User: How can an antibody grip a largely helical surface where charged side chains, small hydroxyl groups and hydrophobic patches lie side by side? The target is an HTH luxR-type domain-containing protein from Enterobacterales.

Target sequence: MLNSFQSWPLRSLFPELSESQFRAAALYALGTSNREAASICCITESAIKKHLARSREALGLEDLASLRTLFNCRMLAGLYATIAELPSKSNPAVLSAV

Starting antibody Fv: VH: QVQLVQSGAEVKKPGSSVKVSCKASGGTLSDSVISWVRQAPGQGLEWMGWIDLDDGQTNYAQKFQGRVIITADESSNTAYMELNSLKSEDTAVYYCAKDLDPDDTDDDDTDGLAMAIWGQGTMVTVSS VL: DIVLTQTPLSLPVSLGDQASISCRSSQSVADIFGETLLHWYLQKPGQSPKLLIYKVSNRFSGVPDRFSGSGSGTDFTLKISRVEAEDLGVYFCSQVTRNPTITFGAGTKLELK

Expert: It has to cover the greasy parts while offering partners to the polar groups it takes out of water. All structures and binding changes here are computed predictions, unconfirmed by experiment. HC and LC mark the antibody's heavy and light chains, each numbered sequentially rather than by an antibody scheme. The template is the best design so far.

User: What does LC F33W do in the first round?

Expert: LC F33, in CDR-L1, rests against target F5, R23, A26 and L27. Predicted affinity is about unchanged, so the template stays. Tryptophan covers the same residues, suggesting that the patch accepts a larger ring without rewarding it.

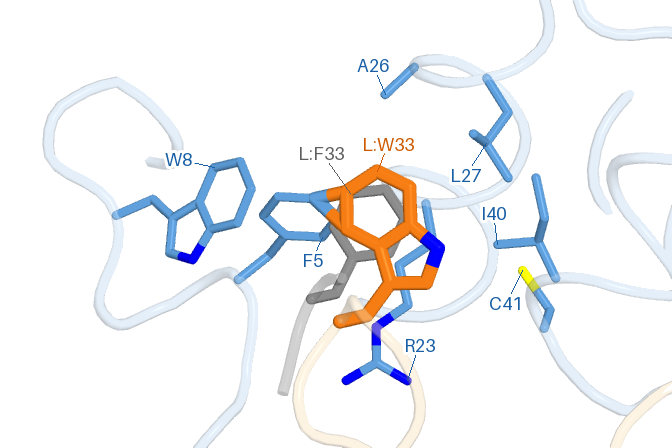
LC F33W near target F5, R23, A26 and L27, with the old side chain gray, the new one orange and target residues blue. Throughout, dashed lines are the polar contacts of just the one model drawn; the text goes by what most predictions agree on, which may be fewer bonds.

User: What about HC D54N, HC D111T and LC P100F together?

Expert: HC D54 touches target S46, HC D111 meets target I43 and hydrogen-bonds to H51, and LC P100 lies against target C42 and I43. The variant scores far below the template. No reliable binding geometry emerges, so the loss cannot be traced to any one replacement.

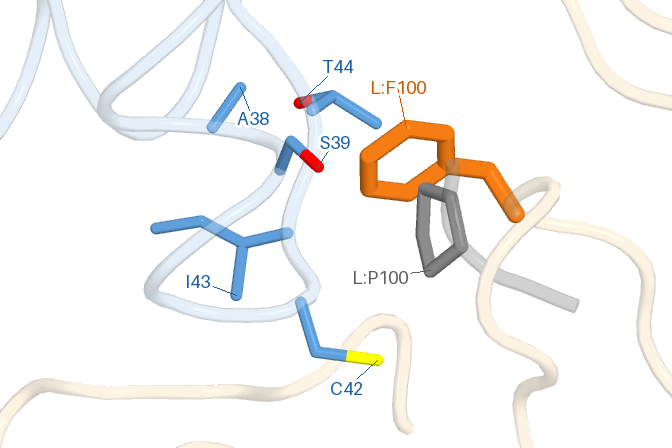
LC P100F beside target C42, I43 and T44.

User: And LC T97V?

Expert: This CDR-L3 threonine only grazes target C42. The modelled interaction holds steady, and the replacement is not kept. Valine, similar in shape, grazes the same residue, so the hydroxyl probably contributes little.

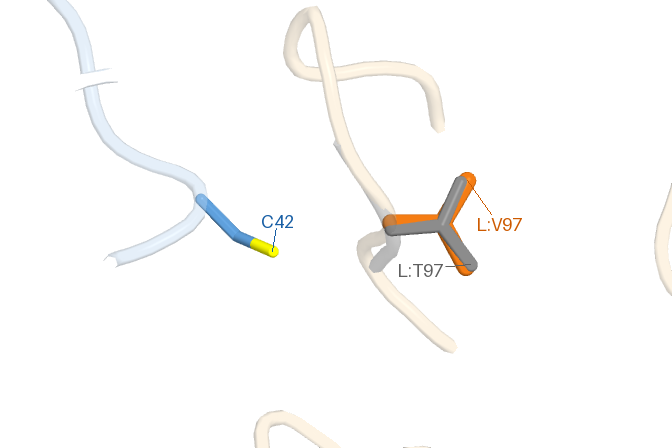
LC T97V beside target C42.

User: How do HC D52Y, HC D55Y and LC F33Y fare?

Expert: In CDR-H2, HC D52 hydrogen-bonds to target T44 and HC D55 brushes target S46, while LC F33 covers the patch around target L27. Predicted affinity decreases, and the set is dropped. The variant cannot be placed with confidence, leaving no contacts to explain why.

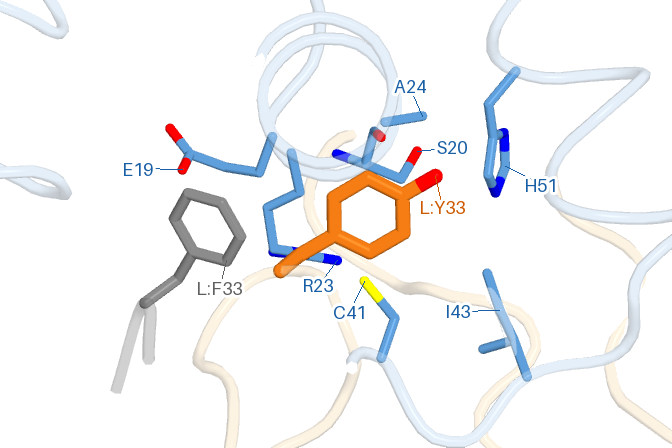
LC F33Y, with the variant laid onto the earlier design's pose, near target E19, S20 and R23.

User: What happens with HC D54W alone?

Expert: The aspartate sits against target S46. Tryptophan is predicted to destabilize the complex and is not adopted. There is no dependable structure to inspect, but the indole may be too bulky for this spot.

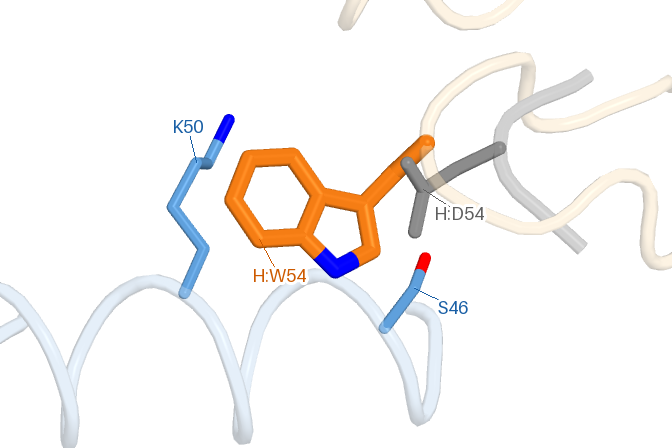
HC D54W near target S46 and K50.

User: Suppose the round combines HC D31S, HC D54T and LC R98Y.

Expert: HC D31 skims target K50, HC D54 touches target S46, and LC R98 lightly meets target S39 and C42. This scores about level with the template, which stays. The serine has no lasting contact, the threonine still touches S46, and the tyrosine leans on S39. Elsewhere, HC D103 gains a salt bridge to target K50. HC position 54 seems to tolerate a small neutral residue, though the replacements could be offsetting one another.

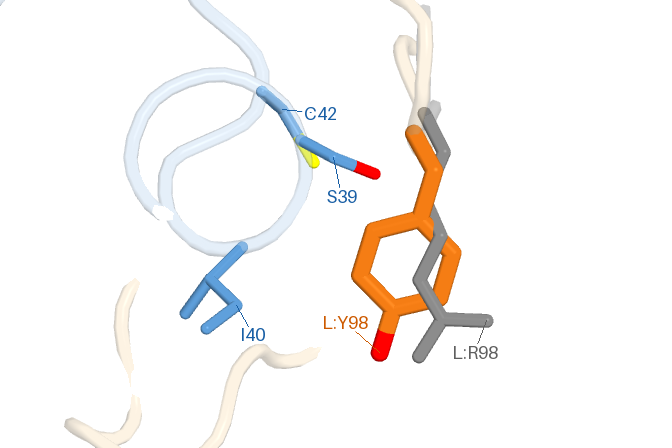
LC R98Y near target S39, I40 and C42.

User: And HC D31N by itself?

Expert: This CDR-H1 aspartate is just within reach of target K50. Predicted affinity hardly moves, and the template is retained. Asparagine is equally peripheral, so the charge appears dispensable. Contacts shift in CDR-H3, with HC D108 gaining some and HC D111 losing some, to no net benefit.

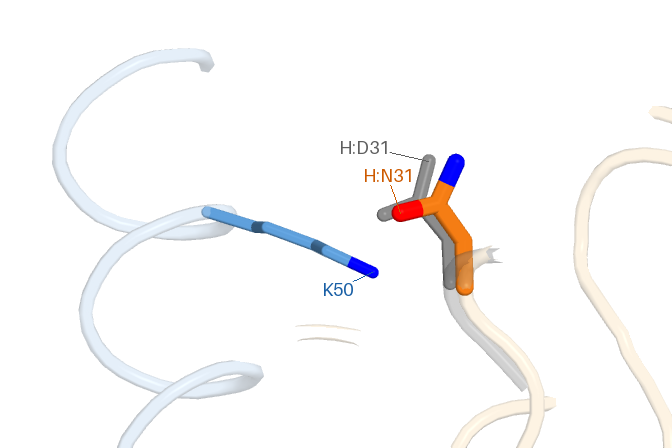
HC D31N near target K50.

User: What does HC D108P do?

Expert: HC D108, in the acidic CDR-H3 loop, has no consistent target partner in the template. The modelled interaction gets stronger, making this the new template. Proline settles against target S18, and neighbouring HC D109 gains hydrogen bonds to target S18 and the S20 backbone. Proline restricts backbone motion, so it plausibly holds its neighbour in a useful position.

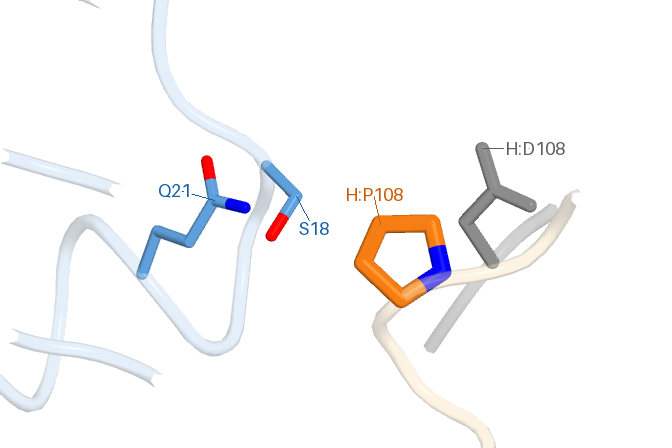
HC D108P near target S18 and Q21.

User: What if that position changes again, with HC P108T?

Expert: The proline rests on target S18. With threonine, predicted affinity decreases, so proline stays. Threonine finds no stable contact, and HC D103 loses a salt bridge to target R54. Both aspartate and threonine trail proline, suggesting that the ring matters more than simply removing a charge.

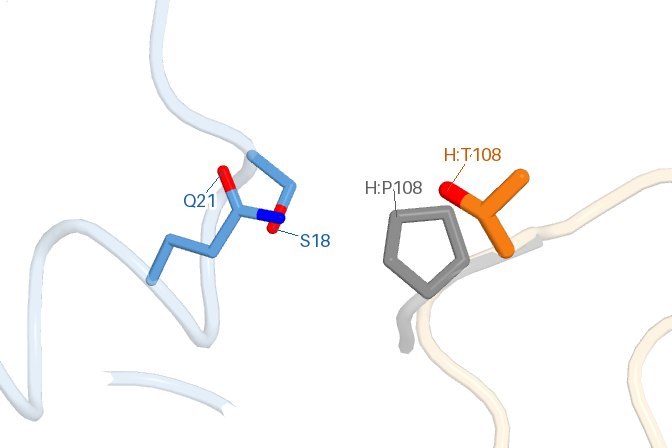
HC P108T near target S18 and Q21.

User: How about HC D109Y next door?

Expert: HC D109 hydrogen-bonds to target S18 and S20, including the S20 backbone, and touches E19. The variant scores below the template and is set aside. Tyrosine lies against target R23 instead, and HC P108 loses its contact with S18. A compact carboxylate probably suits the hydrogen-bond donors at the start of this helix better than a large ring does.

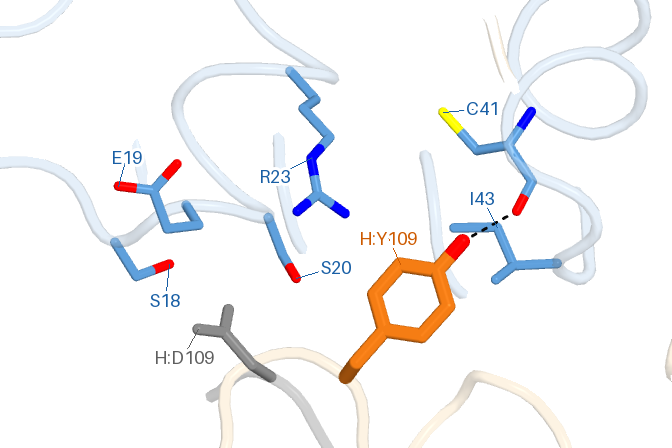
HC D109Y near target S18, E19, S20 and R23.

User: What does LC F33Y do on its own?

Expert: In the current template, the phenylalanine contacts target R23 and L27. The modelled interaction gets weaker, so phenylalanine remains. Tyrosine keeps R23 but trades L27 for target Q6, which its backbone hydrogen-bonds to. Since tryptophan is tolerated in the first round, the trouble is more likely a hydroxyl in a greasy patch than size alone.

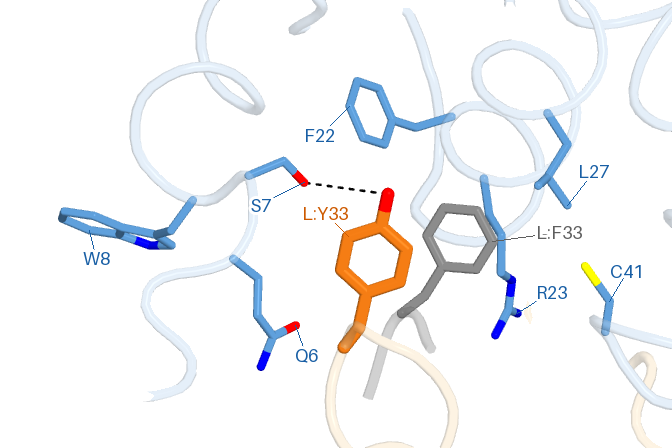
LC F33Y near target Q6, W8, R23 and L27.

User: And HC L113M?

Expert: This CDR-H3 leucine makes no persistent contact with the target. Methionine is predicted to stabilize the complex and joins the template. It only brushes target C42 and T44, while HC Q57 gains a hydrogen bond to target E45 and LC F33 reaches target A26. The flexible, unbranched chain may let the surfaces settle together, but its own light contacts explain little.

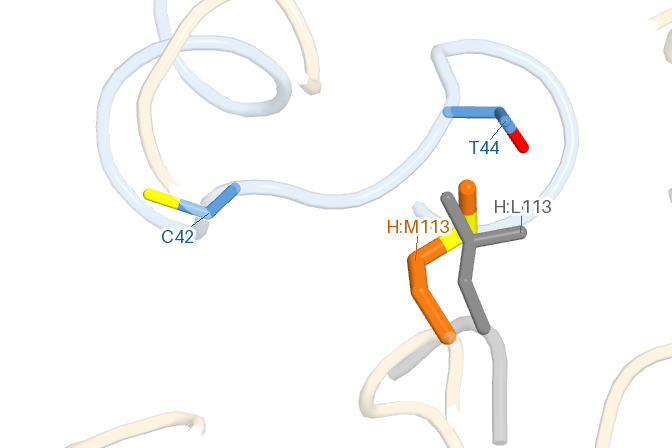
HC L113M near target C42 and T44.

User: What comes of HC D52E?

Expert: HC D52 hydrogen-bonds to target T44 and S46. Predicted affinity decreases, and aspartate is kept. Glutamate forms a salt bridge with target R35 and bonds to the backbone of E45 and S46. However, HC W50 loses target T44, HC D54 loses target S46, HC Q57 loses its bond to target E45, and HC D55 comes close to that same negative residue. The extra methylene apparently disturbs the loop's fit by more than the new bonds repay.

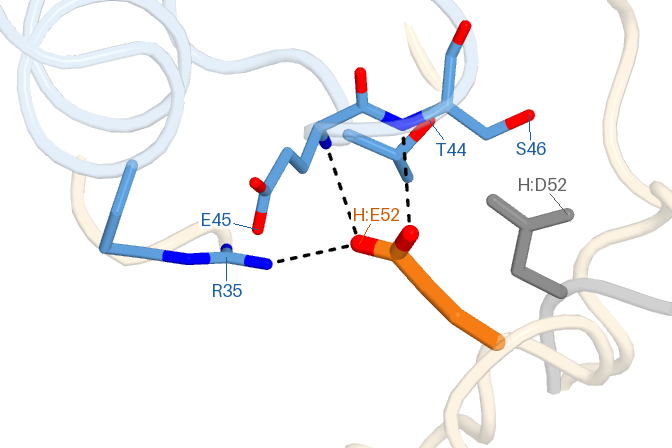
HC D52E near target R35, T44, E45 and S46.

User: What about HC D52Y, HC D103R and HC D109R?

Expert: HC D52 bonds to target T44 and S46, HC D103 forms salt bridges with target K50 and R54, and HC D109 bonds around target S18 to S20. The modelled interaction gets much weaker, and the template stands. No trustworthy arrangement is predicted. Putting arginine opposite basic residues is a plausible cost, but the individual effects cannot be separated.

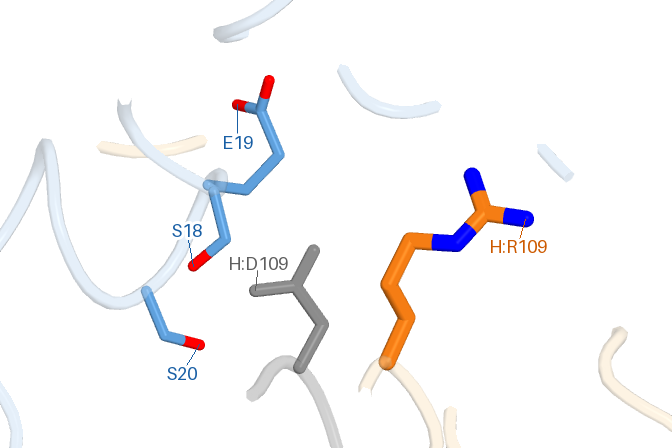
HC D109R, with the variant laid onto the earlier design's pose, near target S18, E19 and S20.

User: And LC E35Q, LC N99G and LC P100S together?

Expert: LC E35 forms a salt bridge with target R23, LC N99 skims target S39, and LC P100 rests on target C42 and I43. Predicted affinity increases, and all three are carried forward. Glutamine hydrogen-bonds to R23, glycine pairs backbone to backbone with S39, and serine bonds to the backbone of target A38 and I43 while still touching C42. LC V96 also gains contact with C42. A more pliable CDR-L3 may fit closer to the target's main chain, though no single replacement can take the credit.

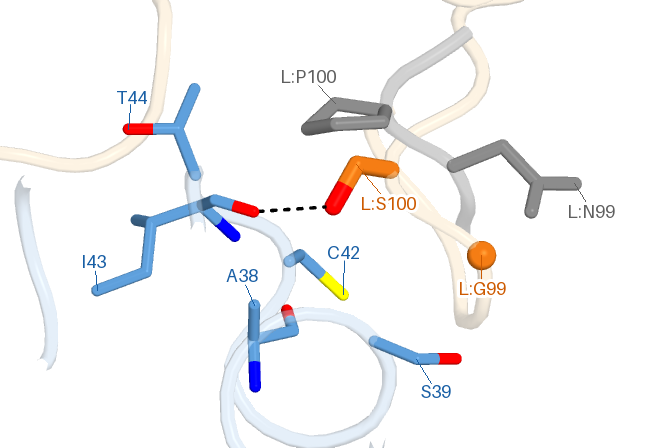
LC P100S and LC N99G near target A38, S39, C42 and I43.

User: Which design is best overall?

Expert: The one carrying HC D108P and L113M with LC E35Q, N99G and P100S. Its predicted affinity is far above the starting design's, with moderate confidence in the modelled interface.

Final design: VH: QVQLVQSGAEVKKPGSSVKVSCKASGGTLSDSVISWVRQAPGQGLEWMGWIDLDDGQTNYAQKFQGRVIITADESSNTAYMELNSLKSEDTAVYYCAKDLDPDDTDDPDTDGMAMAIWGQGTMVTVSS VL: DIVLTQTPLSLPVSLGDQASISCRSSQSVADIFGQTLLHWYLQKPGQSPKLLIYKVSNRFSGVPDRFSGSGSGTDFTLKISRVEAEDLGVYFCSQVTRGSTITFGAGTKLELK

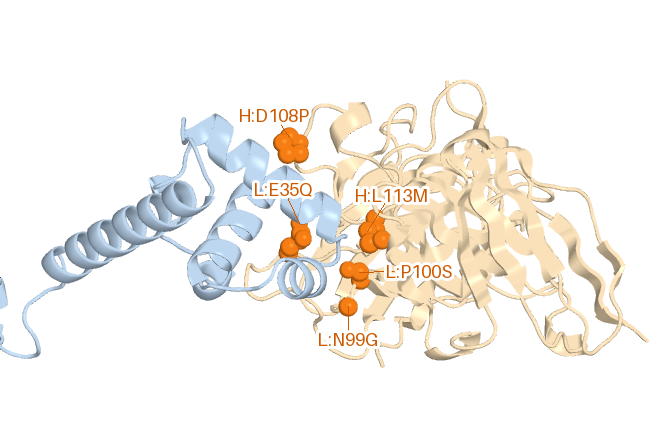
The whole final complex, with the target pale blue, the binder pale orange and side chains that differ from the start as orange spheres.

User: So what does this target want from a binder?

Expert: The predictions favor short acidic side chains along its polar face: HC D52 at target T44 and S46, HC D109 at target S18 to S20, and, on less direct evidence, HC D103 at target K50 and R54 and HC D111 at target H51. In CDR-H3, they prefer a rigid proline at HC 108 and a flexible methionine at HC 113, which ends up against target I43.

On the light chain, they favor phenylalanine or tryptophan at LC 33 for the patch around target L27. As a group, they also favor glutamine at LC 35 facing target R23, and small residues at LC 99 and 100 that bond to the target backbone.

They argue against bulky rings at HC 54 and 109, tyrosine at LC 33, and lengthening HC D52, even when that buys a salt bridge.